Biochemist: The target is a CheW-like domain-containing protein from Bdellovibrionales: MFHEGRLKVHSEDNNTPAPAESKVSSIAERYLEIALGSEKYALPLLRVREVIAPPKVTEVPGTPAYYVGMMNLRGQVLSVIDLRKRLNITPKQEGQEAVVILEFDDVSIGAFVDSVNKVLSFSGSEVSAPPPNLNKTSAHVVGIYQSEENLVSILALEKLLDLPKIASHAA

The starting minibinder is: SLDEKKYITGYLISEEQRGFVILERPQTESPDERMAIVLEQLKKIVGDEELVLTAYPAIGNRYEGDFEDSKGEKYVLIFYIPN

Co-folded model of the target and the binder:
């Protein structure tokens, strides 16, 4: 039996769900929204180890202006940078200043921010390309996400941070 | 001094406020047990005994817990448990 009934029938499956990814990721990723000056930026949350209050930092001569110095976090010596200075943004004192501890394969660094605001979840399909006329910003920004009424710039962390150079100061 | 054998610091984020929280360090290595211990403490910090853990991705010793209280307010806790 079943001979003819078989067809057939589950046909909304002409398009087997294609878990295959689009060219632009459809998987939502999580980001930490931070403030730098009056602007909002996003960091990939999987790169964030922890958020701490501003620590004591020991200056290191001969380093770039955005390099604040070194800190001792539970016996680990880390380089600390100031993202406001790295991006030529004037710091604001409207929030609770913090240091975000960022983890990369071989190195951890601290990054000063004006505040840590919230966690965002969005996919690559929700990200717009940076405007073409923002060459300096495009070099440091992967894309723009619009959340409700706010524009949030997604930082190109590895390009923004010359990790080998920054890590060498804490060696 | 920090008594890192007994305490850790987390960063709590909700729609209304954000800030640092001090937590008793979980003494287990199991991620599920660590989050259960943290949840019980967070209930007291938030003041809501019906707070629930809705998700938590963990990578090594870093944790991101998602929570929701009885009024529907959502929280994220970011913390790291040092070795």
């Amino acid at each position: 039996m079943f001979h003819e009934g078989r067809l057939k029938v589950h046909s909304e499956d002409n398009n087997t769900p294609a878990p295959a990814e689009s060219k632009v990721s459809s998987i939502a990723e999580r980001y930490l929204e931070i403030a730098l000056g009056s602007e909002k930026y996003a960091l990939p949350l999987l790169r964030v180890r922890e958020v701490i209050a501003p620590p004591k930092v020991t200056e290191v001569p001969g380093t770039p202006a955005y390099y604040v110095g070194m800190m001792n976090l539970r016996g680990q010596v880390l380089s600390v940078i100031d993202l406001r200075k790295r991006l030529n943004i004037t710091p604001k004192q409207e929030g609770q200043e913090a240091v975000v501890i960022l983890e990369f394969d071989d190195v951890s660094i601290g990054a000063f921010v004006d505040s840590v605001n919230k966690v965002l979840s969005f996919s690559g399909s929700e990200v717009s390309a940076p405007p073409p006329n923002l060459n300096k910003t495009s070099a440091h920004v992967v894309g723009i996400y619009q959340s409700e009424e706010n524009l949030v710039s997604i930082l190109a962390l590895e390009k923004l941070l010359d990790l080998p150079k920054i890590a060498s100061h804490a060696a | 001094s920090l008594d890192e054998k007994k305490y850790i610091t987390g960063y709590l984020i909700s729609e209304e406020q954000r800030g640092f929280v001090i937590l008793e360090r979980p003494q287990t290595e199991s991620p599920d047990e660590r989050m259960a211990i943290v949840l019980e403490q967070l209930k007291k910090i938030v003041g809501d005994e019906e707070l629930v853990l809705t998700a938590y991705p963990a990578i090594g010793n870093r944790y991101e817990g998602d929570f929701e209280d009885s009024k529907g307010e959502k929280y994220v806790l970011i913390f790291y448990i040092p070795n």

Structural biologist: All structures and binding changes here are computed, and none is confirmed by measurement.

Biochemist: In the model, does changing the binder's Ala58 to Arg tighten or loosen the complex?

Structural biologist: Neither; the modelled complex is about as tight, so the starting sequence remains the working design. Neither side chain makes lasting target contact from this loop.

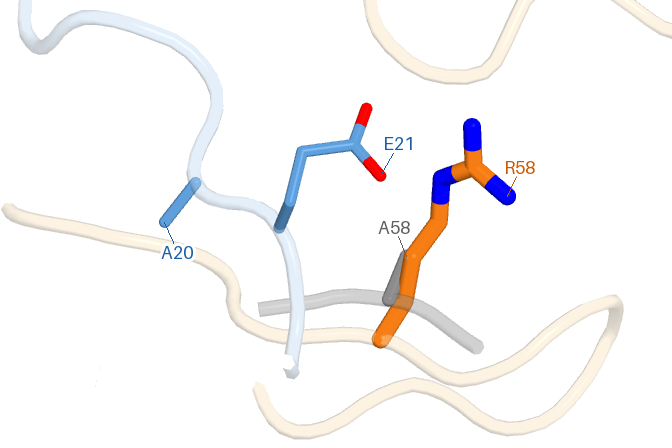
Ala58 to Arg near target Ala20 and Glu21, with the old binder overlaid on the new pose, the old side chain gray, the new orange and target residues blue. Throughout, dashed lines are the polar contacts of just the one model drawn; the text counts only contacts that most of the models share.

Biochemist: Is the Ile78 to Lys variant predicted to bind more strongly?

Structural biologist: No, it appears to bind more weakly. Ile78, on the fifth strand, only grazes target Leu32, Leu45, Arg49 and Glu50. Lysine hydrogen-bonds to the backbone of target Val48, and the binder shifts. A charge beside those leucines may cost more than the bond returns.

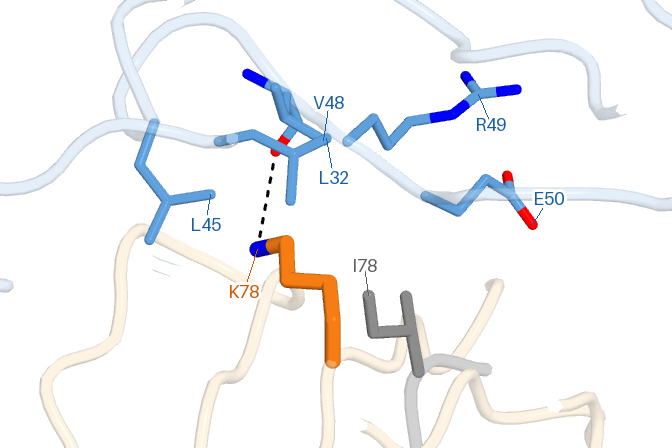
Ile78 to Lys with target Leu32, Leu45, Val48, Arg49 and Glu50.

Biochemist: Do Phe20 to Arg and Arg62 to Phe together weaken predicted binding?

Structural biologist: Yes, greatly, and the variant cannot be placed on the target with confidence. Phe20, on the second strand, lies against target Val51, Ile52, Ala53 and Gln96. Arg62, on the fourth, hydrogen-bonds to the backbone of target Leu45 and Val48. One edit brings charge to a mostly nonpolar patch and the other removes hydrogen-bond donors, so either could be responsible.

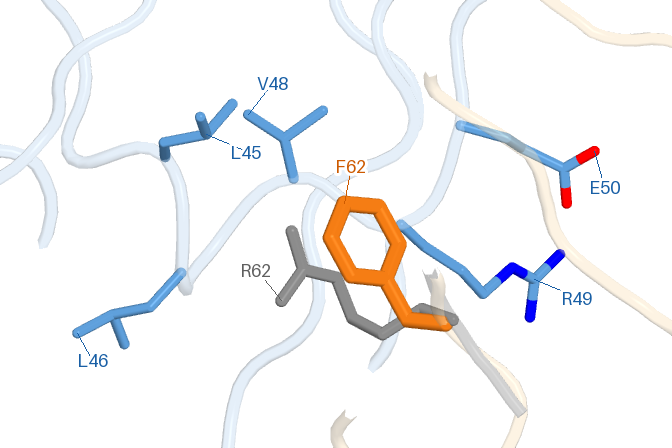
Arg62 to Phe, overlaid on the earlier pose, with target Leu45, Leu46, Val48, Arg49 and Glu50.

Biochemist: How does Asp66 to Glu change binding?

Structural biologist: It erodes predicted binding. This fourth-strand position keeps its salt bridge with target Arg30, and the longer glutamate also rests against that arginine, so the contacts don't explain the loss.

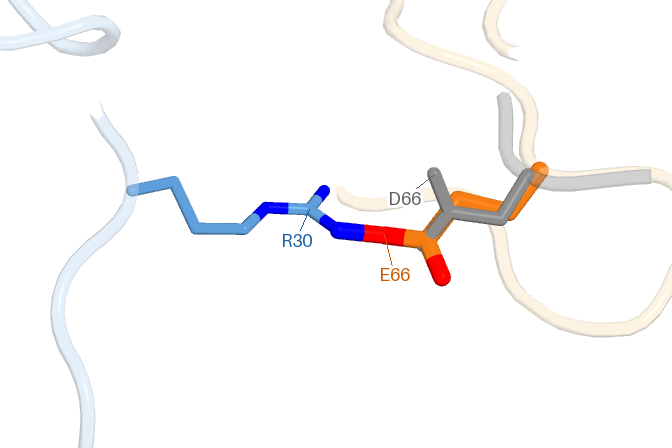
Asp66 to Glu with target Arg30.

Biochemist: Is Asp66 to Asn an upgrade?

Structural biologist: No, more of a predicted sidegrade, and Asp66 stays. The neutral amide gives up the salt bridge with target Arg30 at no apparent cost, suggesting that length matters more here than charge.

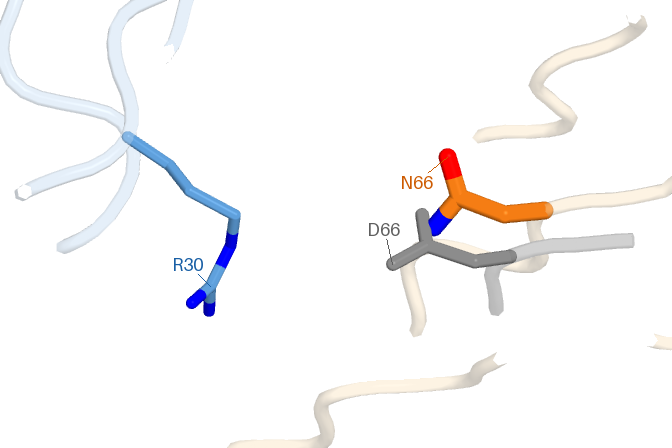
Asp66 to Asn with target Arg30.

Biochemist: How do Arg18 to Lys and Phe20 to Leu together affect the bound state?

Structural biologist: The modelled bound state is stabilised, and this becomes the working design. On the second strand, Arg18 hydrogen-bonds to the backbone of target Asn117. With the pose shifted, lysine bonds to both Asn117 and the backbone of target Val116. Leucine keeps target Ile52 and Ala53 but lets go of Val51 and Gln96. The lysine's bonding may help, though this variant cannot separate the edits.

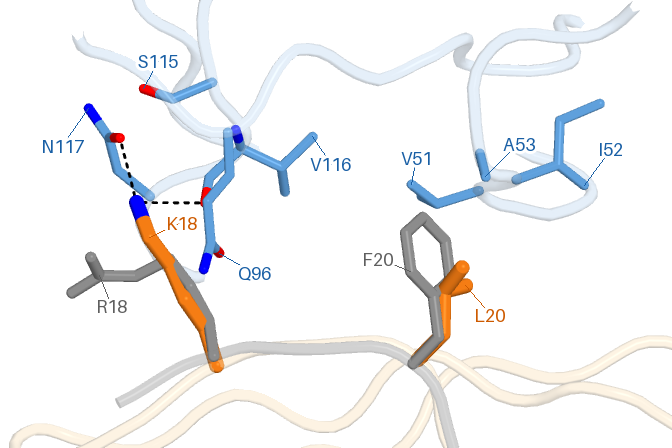
Arg18 to Lys and Phe20 to Leu with target Val51, Ile52, Ala53, Val116 and Asn117.

Biochemist: Does Ala36 to Arg tighten or loosen the complex?

Structural biologist: Neither, in the model, so Ala36 stays. From the binder's helix, alanine touches target Phe2. Arginine loses that contact as the binder shifts, so it seems dispensable.

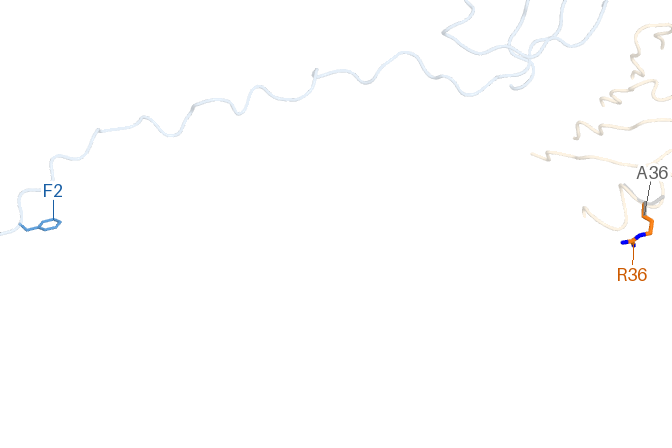
Ala36 to Arg with target Phe2.

Biochemist: Is a variant with Arg62 to Lys and Tyr80 to Gln predicted to bind more strongly?

Structural biologist: No, it appears to bind far more weakly. Lysine trades arginine's backbone bonds to target Leu45 and Val48 for one to Leu46 and a salt bridge with Glu103. On the fifth strand, Tyr80 spans target Arg49, Glu50 and Arg74, whereas glutamine keeps only Arg49. The binder shifts, and its Leu20 leaves target Ile52 and Ala53. The new ion pair apparently cannot offset these losses, but neither edit can be singled out.

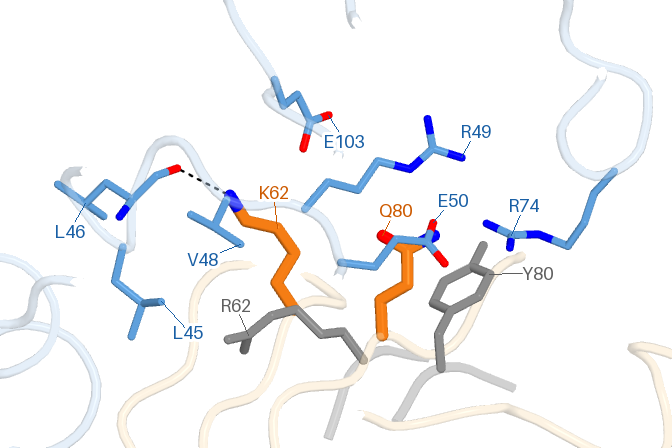
Arg62 to Lys and Tyr80 to Gln with target Leu45, Leu46, Val48, Arg49, Glu50, Arg74 and Glu103.

Biochemist: Does Met35 to Ala weaken binding?

Structural biologist: Yes, it is predicted to. Neither residue at this helix position has a persistent target contact, yet the pose moves and binder Arg62 stops resting on target Val48. Methionine may support the binder's own fold.

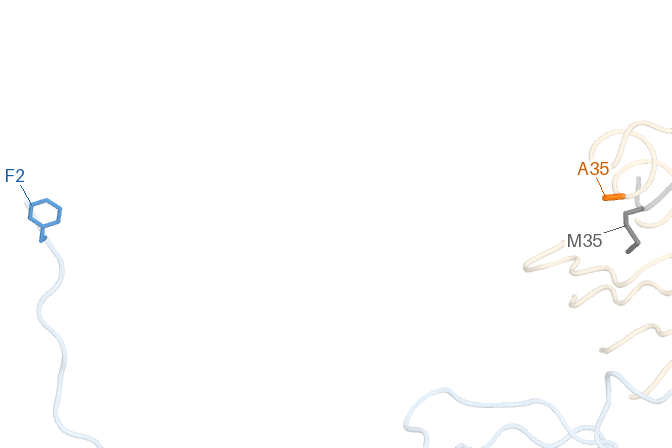
Met35 to Ala with target Phe2.

Biochemist: How do Ala58 to Gly and Tyr80 to Phe change binding?

Structural biologist: They sharply erode predicted binding. The binder docks differently, with Phe80 keeping target Arg49 but losing Glu50 and Arg74, while position 58 still makes no firm contact. The missing hydroxyl could matter on this charged surface, or glycine could loosen the loop.

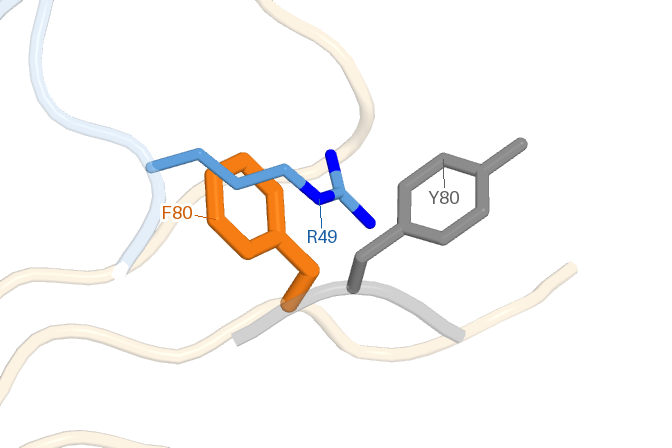
Tyr80 to Phe with target Arg49, the old binder overlaid on the new pose.

Biochemist: Is Leu53 to Ala an upgrade?

Structural biologist: No, a predicted downgrade. This third-strand leucine only brushes target Gly5, and alanine has no stable contact. The pose shifts and binder Arg62 again loses its packing against target Val48, so the effect is probably indirect, perhaps through the binder's core.

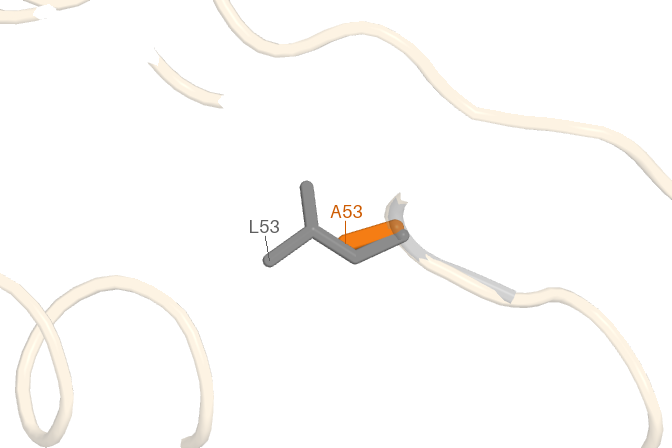
Leu53 to Ala, the old binder overlaid on the new pose, with no target residue near enough to draw.

Biochemist: How would you characterise the impact of Glu64 to Phe on the bound state?

Structural biologist: It is stabilised in the model, and Phe64 joins the working design. On the fourth strand, glutamate forms a salt bridge with target Arg30 and touches Leu45. The ring gives up that bridge and settles against target Ile27, Leu45 and Val48. As the binder shifts, its Pro57 meets target Ile27, its Ile59 meets Leu46, and its Arg62 moves a backbone bond from Leu45 to Leu46. Covering this hydrophobic patch seems worth more than the ion pair.

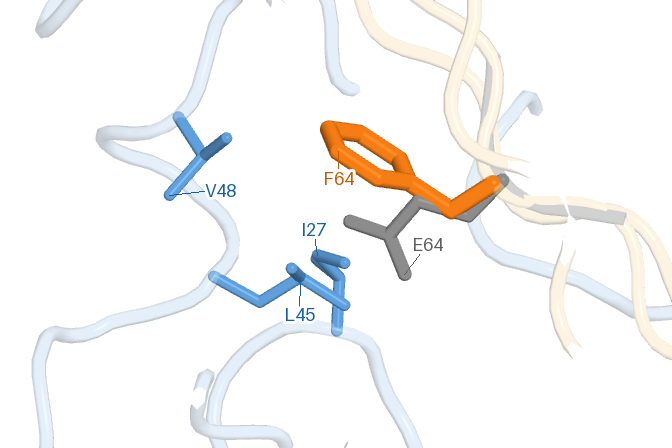
Glu64 to Phe with target Ile27, Leu45 and Val48, the old binder overlaid on the new pose.

Biochemist: Does Tyr56 to Asn tighten or loosen the complex?

Structural biologist: Neither; predicted binding holds level, and Tyr56 stays. This loop tyrosine only skims target Arg6. With asparagine, that touch disappears, as does binder Pro57's contact with target Ile27, so neither looks essential.

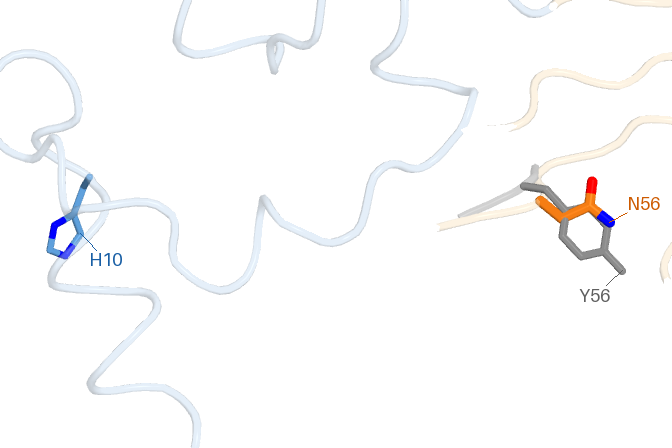
Tyr56 to Asn with target His10.

Biochemist: Is a variant with Leu20 to Gln and Ala58 to Arg predicted to bind more strongly?

Structural biologist: No, it appears comparable, and neither edit is kept. In a shifted pose, glutamine retains target Ile52 and Ala53 and adds a bond to Ala53's backbone, which may pay for placing a polar group there. Arg58 loses alanine's faint contact with target Phe2.

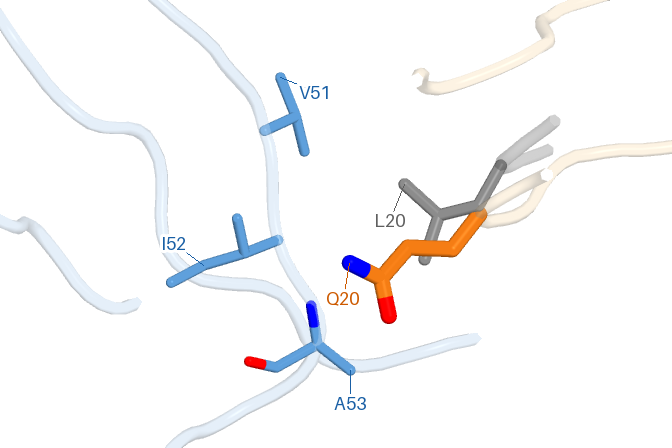
Leu20 to Gln with target Val51, Ile52 and Ala53.

Biochemist: Does Tyr80 to Ser weaken binding?

Structural biologist: Yes, by prediction it does. Tyrosine lies against target Arg49 and Glu50, while little serine hardly reaches them or Arg74. This edit comes alone, and it suggests that a hydroxyl without the ring is not enough.

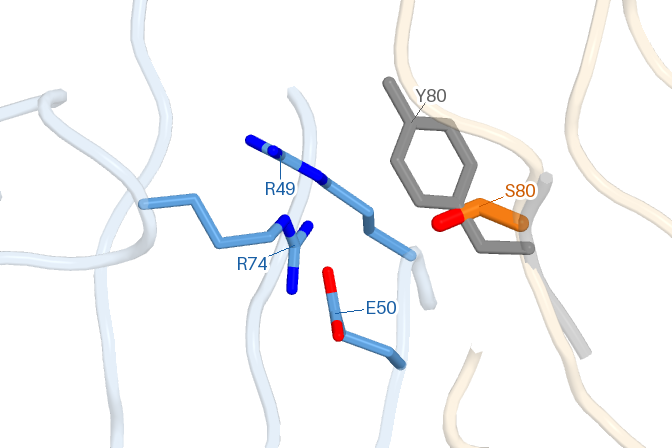
Tyr80 to Ser with target Arg49, Glu50 and Arg74.

Biochemist: How do Phe79 to Met and Tyr80 to Glu change binding?

Structural biologist: They severely erode predicted binding. Glu80 forms salt bridges with target Arg49 and Arg74 but sits near the like charge of Glu50. Next door, methionine loses phenylalanine's slight contact with target Arg49. The binder shifts, costing its Lys18 the bond to target Asn117 and its Leu20 the contact with Ile52. Repulsion, the lost tyrosine ring or altered packing at position 79 could each contribute.

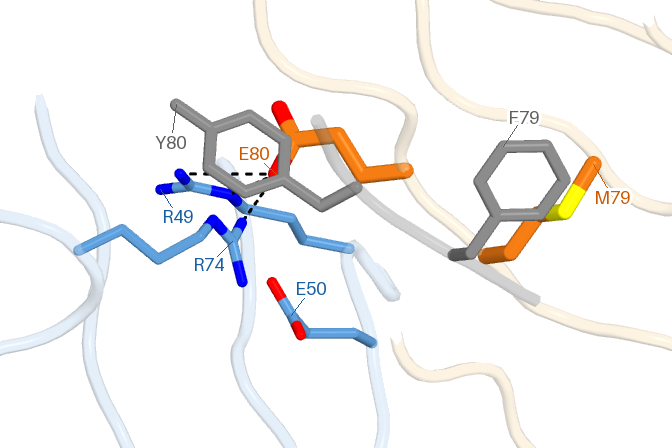
Phe79 to Met and Tyr80 to Glu with target Arg49, Glu50 and Arg74.

Biochemist: Is Leu20 to Phe an upgrade?

Structural biologist: No, a sidegrade in the model, so Leu20 stays. The pose shifts and the ring regains target Val51 alongside Ile52 and Ala53, to no clear benefit. That hints that Lys18 drove the earlier paired gain, although Phe64 is now present too.

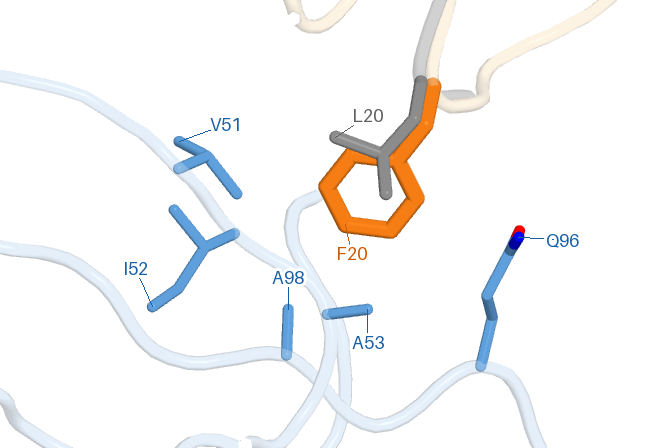
Leu20 to Phe with target Val51, Ile52, Ala53, Gln96 and Ala98.

Biochemist: Which design is best overall?

Structural biologist: The one carrying Arg18 to Lys, Phe20 to Leu and Glu64 to Phe. It is predicted to bind far better than the start, with a confidently modelled interface: SLDEKKYITGYLISEEQKGLVILERPQTESPDERMAIVLEQLKKIVGDEELVLTAYPAIGNRYFGDFEDSKGEKYVLIFYIPN

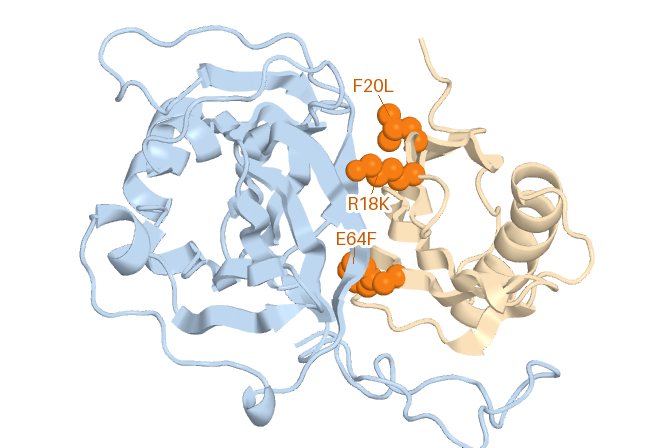
The final complex, with the target pale blue, the binder pale orange and the changed side chains as orange spheres.

Biochemist: What does this target want from a binder?

Structural biologist: The predictions favor a large hydrophobic side chain at binder position 64, covering target Ile27, Leu45 and Val48. They favor lysine at 18, bonding to target Val116 and Asn117, and an uncharged residue at 20 against Ile52 and Ala53, where leucine, phenylalanine and glutamine fare similarly. Tyr80 is best kept against target Arg49 and Glu50, as is Arg62 for its backbone bonds, though it changes only in paired edits. Binder Tyr11, Ile13 and Val76 add packing against target Val51, Val116, Lys118 and Val119, but are untested.

The predictions disfavor lysine at 78, glutamate at 66, and trimming Met35 or Leu53 to alanine, however little those two touch the target. Extra salt bridges alone are a poor guide here: variants that gain them can fare much worse, while giving one up for hydrophobic packing improves modelled binding.